# Interface mutations in a nanobody designed against a YCII-related protein

The nanobody covered a mixed surface of helix, strand and loop on its target, a bacterial YCII-related domain-containing protein. The site combined aromatic and aliphatic side chains with arginines and small polar loop residues. All structures were computed, and whether a mutation helped or hurt binding was a prediction that no experiment checked.

Target sequence: MERLIKHLRYSLILMGLLFSMVAKADVWGSPKVKTYYSENKEFKLDFDPNEGASNNRQVAMDSNPNYDKSLAEKLGGDDYGMKSYFLVILKTGTNATTDQELIRESFRGHLDNINKLVSEEKMVVAGPLGSNDKNYRGIFILNNIASIEEAKEVLQTDPAINNGLLDYEIFTWYGSAALPEYLPAADKIWKLKP

Starting nanobody: QVQLQESGGGLVQAGGSLRLSCAASGSISSLYDTGWYRQAPGKEREFVATIDFLGRLDYADSVKGRFTISRDNAKNTVYLQMNSLKPEDTAVYYCAVGLAWGDPKRGNFPYWGQGTQVTVSS

Computed backbone of the complex, before any changes:
């Protein structure tokens, strides 16, 4: 129990908030959504002569009464409020150096580069993985990157990746377009820098 | 700006026990991995045991069941309890601290102690 609480706190400092997002994820249980579904199963057809009739019928069946068009467009969400990101799984690289100064400088630069990419809105999540038998070291989620070629160029700005102390596997990842909205709260809840 | 100080080394008879301590000071992130490594004369430094930032433990096969790593976060101290010591455990033992992103089995740690000698006589 005490160990779990400490790990939650440590993860929040590095990642800025996976646990805060989980603790604040009660959006799914909104009473307004429950009220809408509990009334009954009546379906209303609503003809708008300024729009296509078949589109109006499809939208009316499953429309979100909380939909905010301006916010969805600002965040780049599709009709499902979702967006493509790049998921990066970091792993042990091929550079087996024992040069302690190089290692120190590279991993300090790794942390600095994460902060830089977050400030440039090119990265939204970063965090190390616990010990494992696959040599996976951590994850990134990259944002606002147009291609895998651009993603690889961005990753090379990390000195630990550039010099081969870390390597990676990279995937497209479909996630909530609202993912970056946690970042302002993230900056308010840390006491110490890694 | 992390400084590490090992203590608890010494001379011990085969079959005996020692407890090493590593006290950390300076600016420490509580998300650091910590570990013990050893180097015998004429040999490469080798991994002994680690405890990661989530508290997960790992041991080299050669020490599993005999050595126990533990950590007291309130004191910024990591321990290595060494039981059933053998002459081949003779080495300088180093404590190390670093970010979780590096590979602990490669010793990808930015901060190391000066080491403490452990000598196991037969």
């Amino acid at each position: 129990m005490e160990r779990l609480i400490k790990h939650l706190r440590y993860s929040l400092i590095l990642m800025g908030l996976l646990f805060s997002m989980v603790a604040k994820a009660d959006v799914w249980g909104s009473p307004k959504v429950k009220t809408y579904y509990s009334e009954n199963k009546e379906f209303k057809l609503d003809f708008d002569p300024n729009e296509g009739a078949s589109n109006n019928r499809q939208v009316a069946m499953d429309s979100n009464p909380n939909y905010d068009k301006s916010l969805a467009e600002k965040l780049g969400g599709d009709d499902y409020g979702m967006k493509s990101y790049f998921l990066v799984i970091l792993k042990t690289g091929t550079n087996a150096t024992t040069d302690q100064e190089l290692i120190r400088e590279s991993f300090r630069g790794h942390l600095d580069n994460i902060n830089k990419l977050v400030s440039e809105e090119k990265m939204v999540v970063a965090g190390p993985l616990g010990s494992n038998d696959k040599n996976y070291r951590g994850i990134f989620i990259l944002n606002n990157i147009a291609s895998i070629e651009e993603a690889k160029e961005v990753l090379q700005t990390d000195p630990a990746i550039n010099n081969g102390l870390l390597d990676y596997e990279i995937f497209t990842w479909y996630g909530s377009a609202a993912l970056p909205e946690y970042l302002p709260a993230a900056d308010k809840i840390w006491k110490l820098k890694p | 700006q992390v400084q590490l100080q090992e203590s608890g080394g010494g001379l011990v008879q085969a079959g005996g026990s020692l407890r090493l301590s590593c006290a950390a000071s300076g600016s420490i992130s509580s998300l650091y991995d910590t570990g013990w490594y050893r180097q015998a004369p004429g040999k490469e430094r080798e991994f002994v045991a680690t405890i990661d930032f989530l508290g997960r433990l790992d041991y080299a096969d050669s020490v599993k069941g005999r050595f126990t790593i533990s950590r007291d976060n309130a004191k910024n101290t990591v321990y290595l309890q060494m039981n059933s010591l053998k002459p081949e455990d003779t080495a300088v033992y180093y404590c190390a601290v670093g970010l979780a992103w590096g590979d602990p089995k490669r010793g990808n740690f930015p901060y190391w102690g000066q080491g403490t000698q452990v000598t196991v006589s037969s």

Numbering is sequential along each chain and follows no antibody scheme. Mutations were confined to the binder, whose binding loops are CDR1, CDR2 and CDR3. Each trial was compared with the parent sequence, the best design up to that point.

## Trial 1

With glycine in place of Ser30, serine in place of Leu99 and tyrosine in place of Pro110, the modelled interface improved. In CDR3, Leu99 had rested on target Leu111, whereas the smaller serine lay against target Phe107, and binder Trp101 picked up the Leu111 contact. Tyr110 kept proline's packing against target Arg104 but not its backbone hydrogen bond. In CDR1, Gly30 only grazed the target's C-terminus, while neighbouring Leu31 reached target Pro128. An aromatic ring can suit an arginine side chain, although its contribution was not isolated. This variant became the parent sequence.

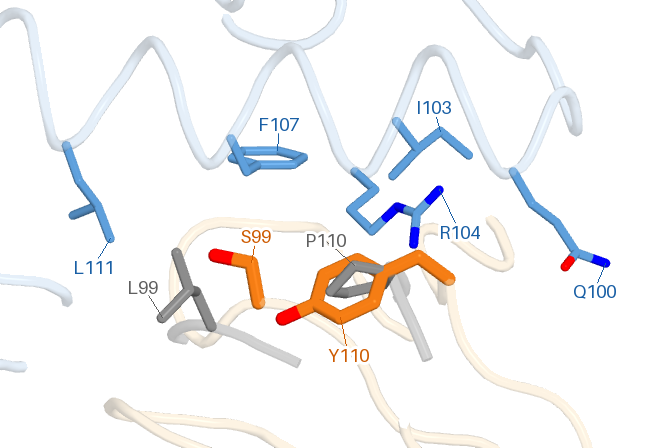
Tyrosine in place of Pro110 and serine in place of Leu99 (old side chains gray, new ones orange), with target Arg104, Phe107 and Leu111 in blue. Each close-up shows one of several predicted models, with close polar atoms joined by dashes; the text follows the consensus of the predictions, so the two can differ.

## Trial 2

Glutamine in place of Ala100, aspartate in place of Trp101 and asparagine in place of Asp103 gave a large predicted loss. The variant could not be placed reliably on the target. In the parent sequence, Ala100 touched target Pro128, Asp103 hydrogen-bonded to target Thr92, and Trp101 filled a pocket whose lining included target Leu90, Phe107, His110, Ile114 and Phe140. A short, charged aspartate would probably suit this largely hydrophobic pocket poorly.

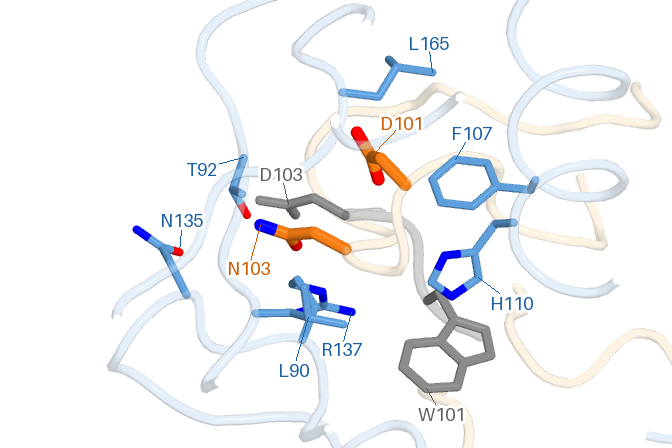
Aspartate in place of Trp101 and asparagine in place of Asp103, overlaid on the parent pose with target Leu90, Thr92 and Phe107.

## Trial 3

Asparagine in place of Asp33 and leucine in place of Gly102 left predicted affinity essentially unchanged. Position 33 still only brushed target Arg137, and position 102 kept its hydrogen bond to that residue, which used the binder's backbone. New hydrogen bonds to target Thr97 and Arg104 may have been offset by lost contacts with target Thr92, Leu111 and Pro128. The parent sequence was retained.

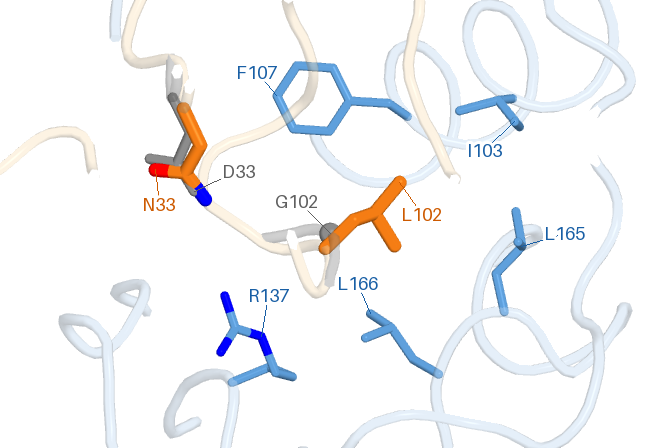
Leucine in place of Gly102 and asparagine in place of Asp33, with target Phe107, Arg137 and Leu165.

## Trial 4

A variant with aspartate in place of Phe53 and histidine in place of Tyr110 came out far behind in the prediction. Its binding geometry was uncertain. Phe53 in CDR2 had covered target Pro128, Leu129 and Gly130, a stretch offering no positive charge to pair with aspartate. The change at Tyr110 may also have disturbed packing against target Arg104.

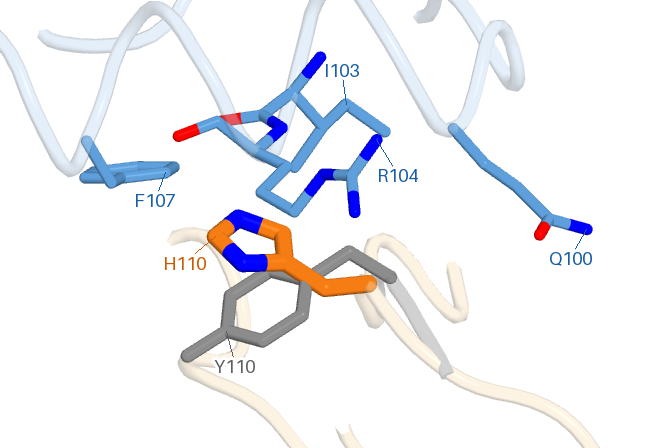
Histidine in place of Tyr110, overlaid on the parent pose with target Ile103, Arg104 and Phe107.

## Trial 5

Tyrosine in place of Leu31, asparagine in place of Tyr110 and isoleucine in place of Tyr111 were predicted to destabilize the complex greatly. Leu31 had contacted target Pro128 and Pro194, and both original tyrosines lay by target Arg104, Tyr111 only loosely. Crowding in CDR1 or loss of the CDR3 rings could have been responsible, but there was no dependable model of the new contacts.

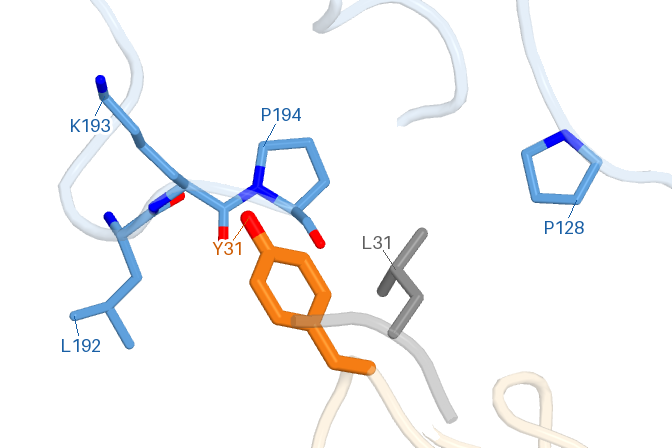
Tyrosine in place of Leu31, overlaid on the parent pose with target Pro128 and Pro194.

## Trial 6

With tryptophan in place of Gly102, tyrosine in place of Arg106 and alanine in place of Tyr110, predicted affinity decreased sharply. No clear binding mode emerged. The mutations put at risk Gly102's hydrogen bond to target Arg137, Arg106's contacts with target Thr92 and Gly93, and Tyr110's packing on target Arg104. Tryptophan may have been too bulky for its position and alanine too small.

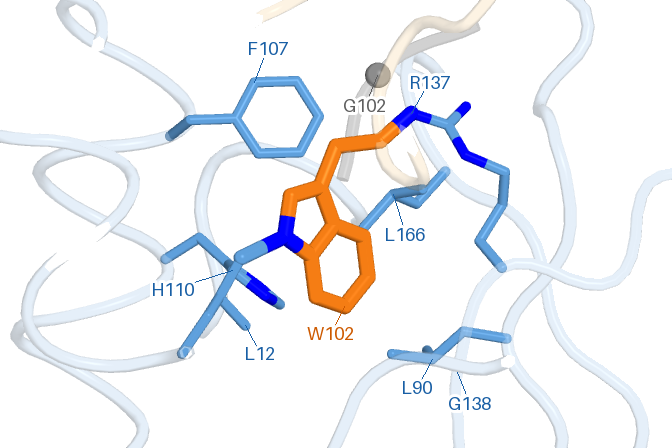
Tryptophan in place of Gly102, with target Phe107, Arg137 and Leu166.

## Trial 7

Leucine in place of Phe53 and lysine in place of Tyr110 produced a large predicted loss. The model left the binder's placement unresolved. Leucine is hydrophobic but lacks the flat face that had covered target Pro128 to Gly130, and lysine would bring a like charge near target Arg104. Either could have contributed.

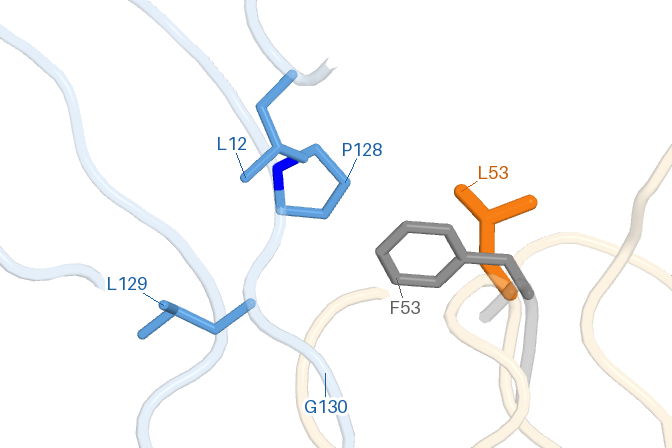
Leucine in place of Phe53, overlaid on the parent pose with target Pro128, Leu129 and Gly130.

## Trial 8

With aspartate in place of Leu31, methionine in place of Arg106 and arginine in place of Phe109, the modelled interface deteriorated. Asp31 kept contact with target Pro194 but not Pro128. Met106 lay against target Thr92 and Ala96 but lacked arginine's hydrogen bond to the backbone of target Gly93. These losses were plausible causes, since position 109 remained peripheral.

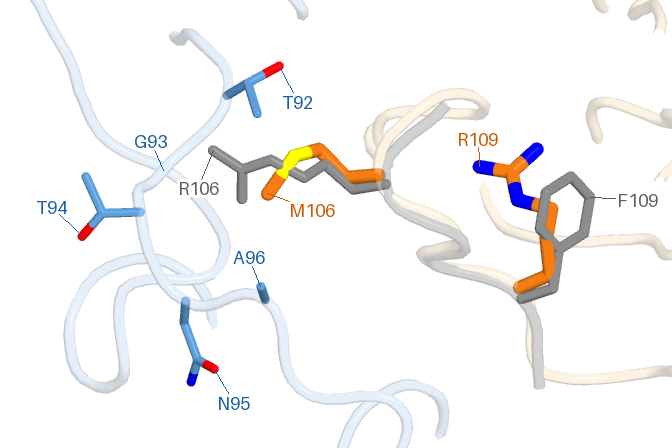
Methionine in place of Arg106 and arginine in place of Phe109, with target Thr92, Gly93 and Ala96.

## Trial 9

Leucine in place of Gly102 and glutamine in place of Asn108 were predicted to stabilize the complex. Asn108 had only skimmed the surface, whereas glutamine, one methylene longer, hydrogen-bonded to the backbone of target Asn95 and Thr97 and packed against Ala96 between them. Leu102 kept the backbone bond to target Arg137 and added hydrophobic contact with target Phe107 and Leu165. The same leucine had brought no net gain in trial 3, suggesting that glutamine, or the pairing, mattered. Both mutations entered the parent sequence.

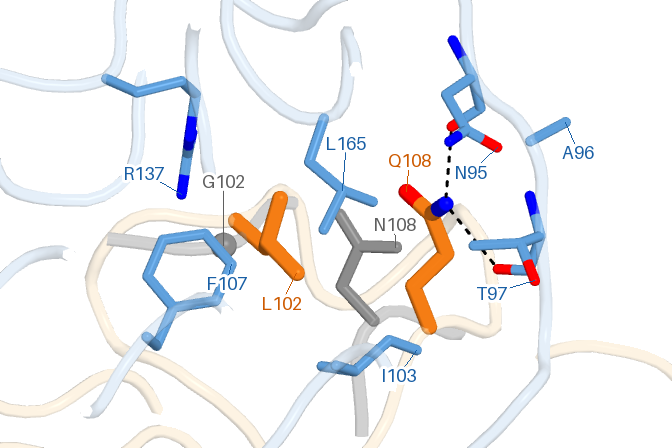
Glutamine in place of Asn108 and leucine in place of Gly102, with target Asn95, Thr97, Phe107 and Leu165.

## Trial 10

Leucine in place of Ser99, alanine in place of Leu102 and proline in place of Tyr110 put the design far behind in the prediction. Leu99 returned to target Leu111, Ala102 scarcely reached target Arg137, and Pro110 held on to target Ile103 and Arg104. Every mutated position lost contact with target Phe107, so poorer coverage of that ring was a likely cause.

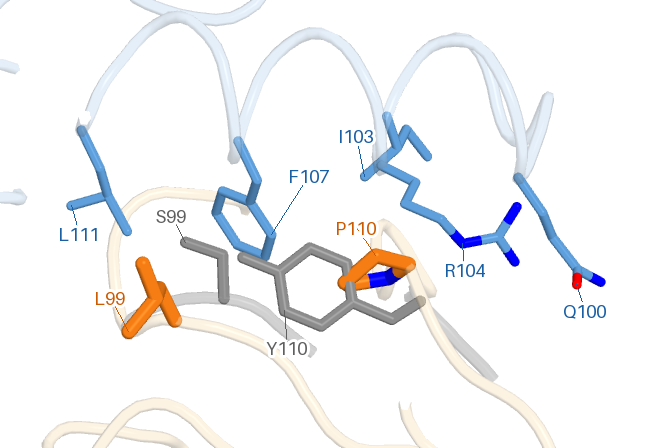
Proline in place of Tyr110 and leucine in place of Ser99, with target Arg104, Phe107 and Leu111.

## Trial 11

With asparagine in place of Arg56, aspartate in place of Ser99 and proline in place of Tyr110, predicted affinity decreased. The shorter Asn56 lost the hydrogen bond to the backbone of target Ser131. Pro110 again missed target Phe107, although Asp99 still touched it. New contacts with target Thr92, Arg137 and Leu166 apparently did not compensate.

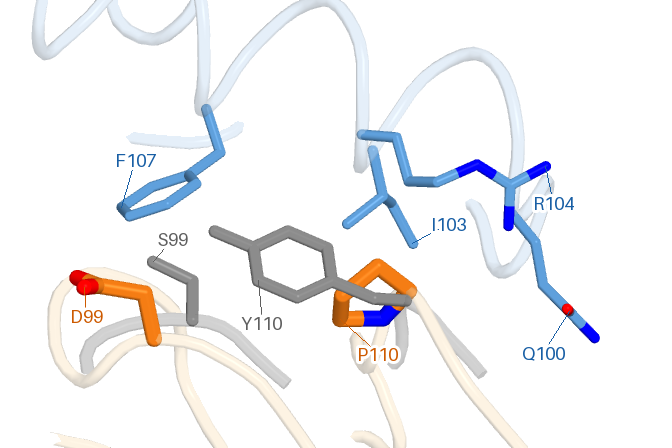
Proline in place of Tyr110 and aspartate in place of Ser99, with target Ile103, Arg104 and Phe107.

## Trial 12

Tyrosine in place of Phe53 and glycine in place of Phe109 gave a predicted loss. Tyr53 gained a hydrogen bond to the backbone of target Pro128 but stopped covering target Gly130. Position 109 made little contact before or after, yet glycine may have loosened CDR3, as the adjacent Tyr110 lost its packing on target Phe107.

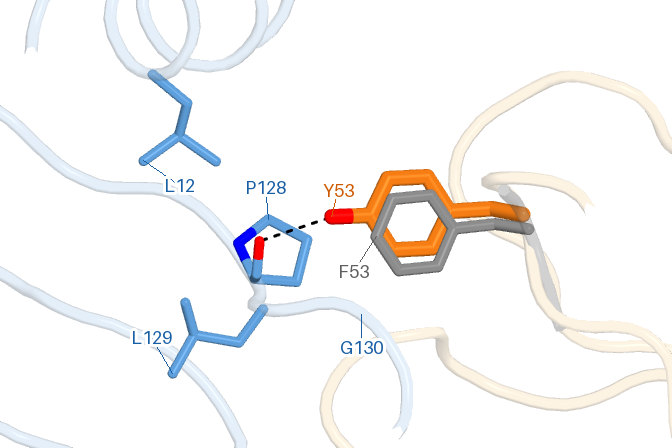
Tyrosine in place of Phe53, with target Pro128, Leu129 and Gly130.

## Trial 13

Threonine in place of Arg56 and methionine in place of Trp101 were predicted to destabilize the complex. Thr56 gave up the hydrogen bond to target Ser131. Met101 still met target Leu90, Phe107 and Pro128, but lost others, including target His110, Ile114 and Phe140. The slender side chain seemed to match the pocket's chemistry without filling it as the indole had.

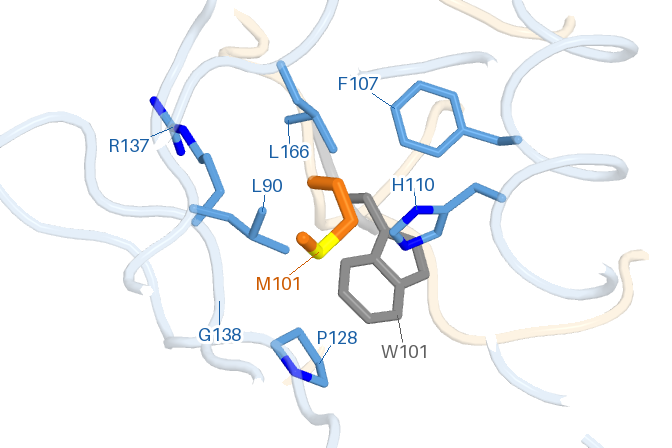
Methionine in place of Trp101, with target Leu90, Phe107, His110 and Pro128.

## Trial 14

With alanine in place of Gly30, phenylalanine in place of Leu31 and methionine in place of Gln108, the modelled interface deteriorated severely. Neither CDR1 residue held a consistent contact, whereas Leu31 had touched target Pro128 and Pro194. Met108 lay against target Ala96, Ile103 and Leu165 but lacked the amide that had bonded to target Asn95 and Thr97. Nonpolar contact may have been a poor substitute there.

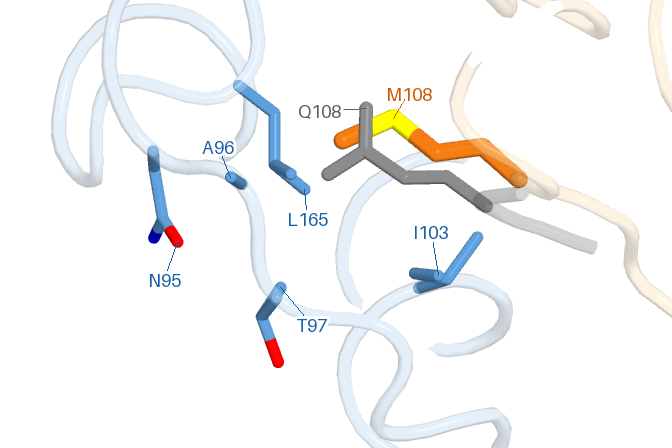
Methionine in place of Gln108, with target Asn95, Ala96 and Thr97.

## Trial 15

Arginine in place of Leu102 and histidine in place of Tyr110 caused a steep decrease in predicted affinity. Both kept their backbone hydrogen bonds and contact with target Phe107, but Arg102 lost target Leu165 and His110 lost target Ile103. Repulsion between Arg102 and target Arg137 was possible, though the modest contact changes did not explain the size of the loss.

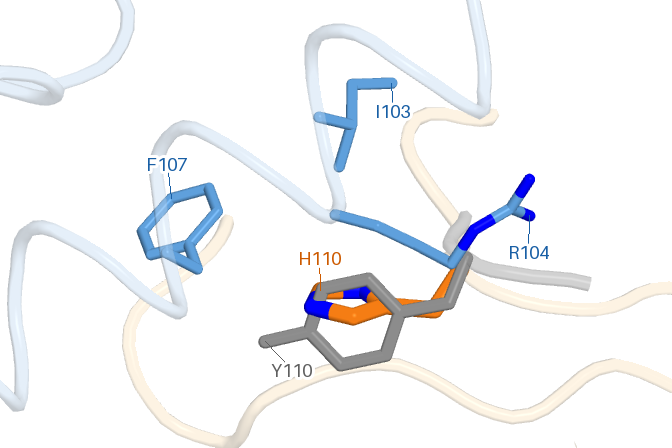
Histidine in place of Tyr110, with target Ile103, Arg104 and Phe107.

## Trial 16

A variant with serine in place of Gly30 and lysine in place of Arg56 came out ahead in the prediction. Lys56 reproduced arginine's packing and hydrogen bond at target Ser131, while the restored Ser30 had no lasting contact. Binder Arg106 gained packing on target Thr92, and binder Leu31 left target Pro128. These shifts offered no clear explanation. Both mutations were kept.

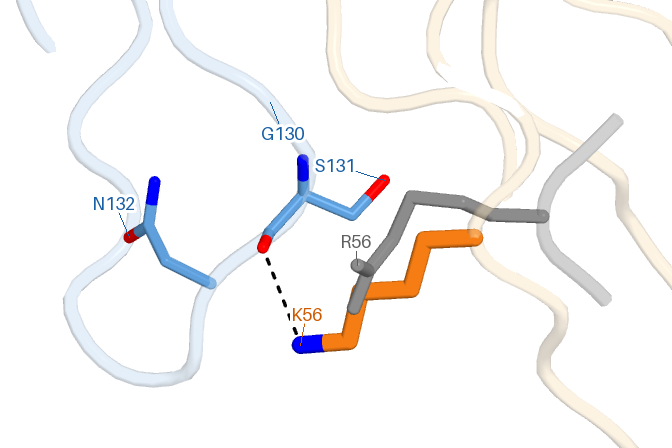
Lysine in place of Arg56, with target Gly130, Ser131 and Asn132.

## The resulting design and the target's preferences

Trial 16 gave the best design, which came out far ahead of the starting nanobody in the prediction and had a confidently modelled interface. It differed from the start by Lys56, Ser99, Leu102, Gln108 and Tyr110.

Final nanobody: QVQLQESGGGLVQAGGSLRLSCAASGSISSLYDTGWYRQAPGKEREFVATIDFLGKLDYADSVKGRFTISRDNAKNTVYLQMNSLKPEDTAVYYCAVGSAWLDPKRGQFYYWGQGTQVTVSS

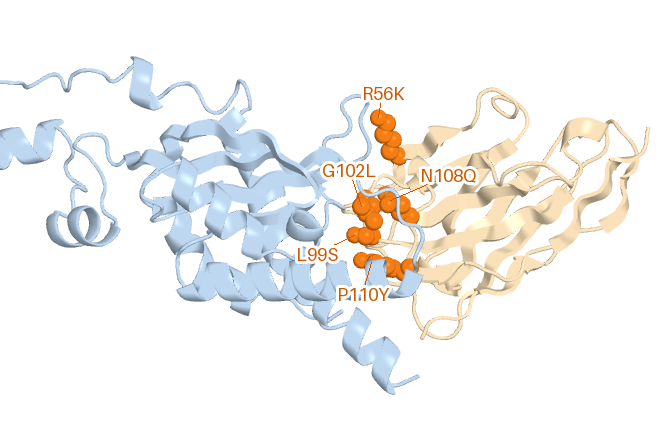
The final complex, with the target pale blue, the binder pale orange and side chains that differ from the start as orange spheres.

Because mutations were always combined, preferences at single positions remain inferences. The predictions favored an interface centred on CDR3, with Trp101 filling the target's hydrophobic pocket and Ser99, Leu102 and Tyr110 gathered around target Phe107. Tyr110 also covered target Ile103 and Arg104, and every variant that replaced it fell behind. In CDR2, phenylalanine was preferred at position 53, over target Pro128 and Leu129. The target's loop backbones appeared to suit long hydrogen-bond donors: glutamine at binder position 108 for Asn95 and Thr97, and lysine or arginine at position 56 for Ser131.

For the binder, the predictions argued against smaller side chains at 56, 101 and 110, a nonpolar one at 108, and charged ones at 31, 53, 101 and 102, which faced largely hydrophobic parts of the target.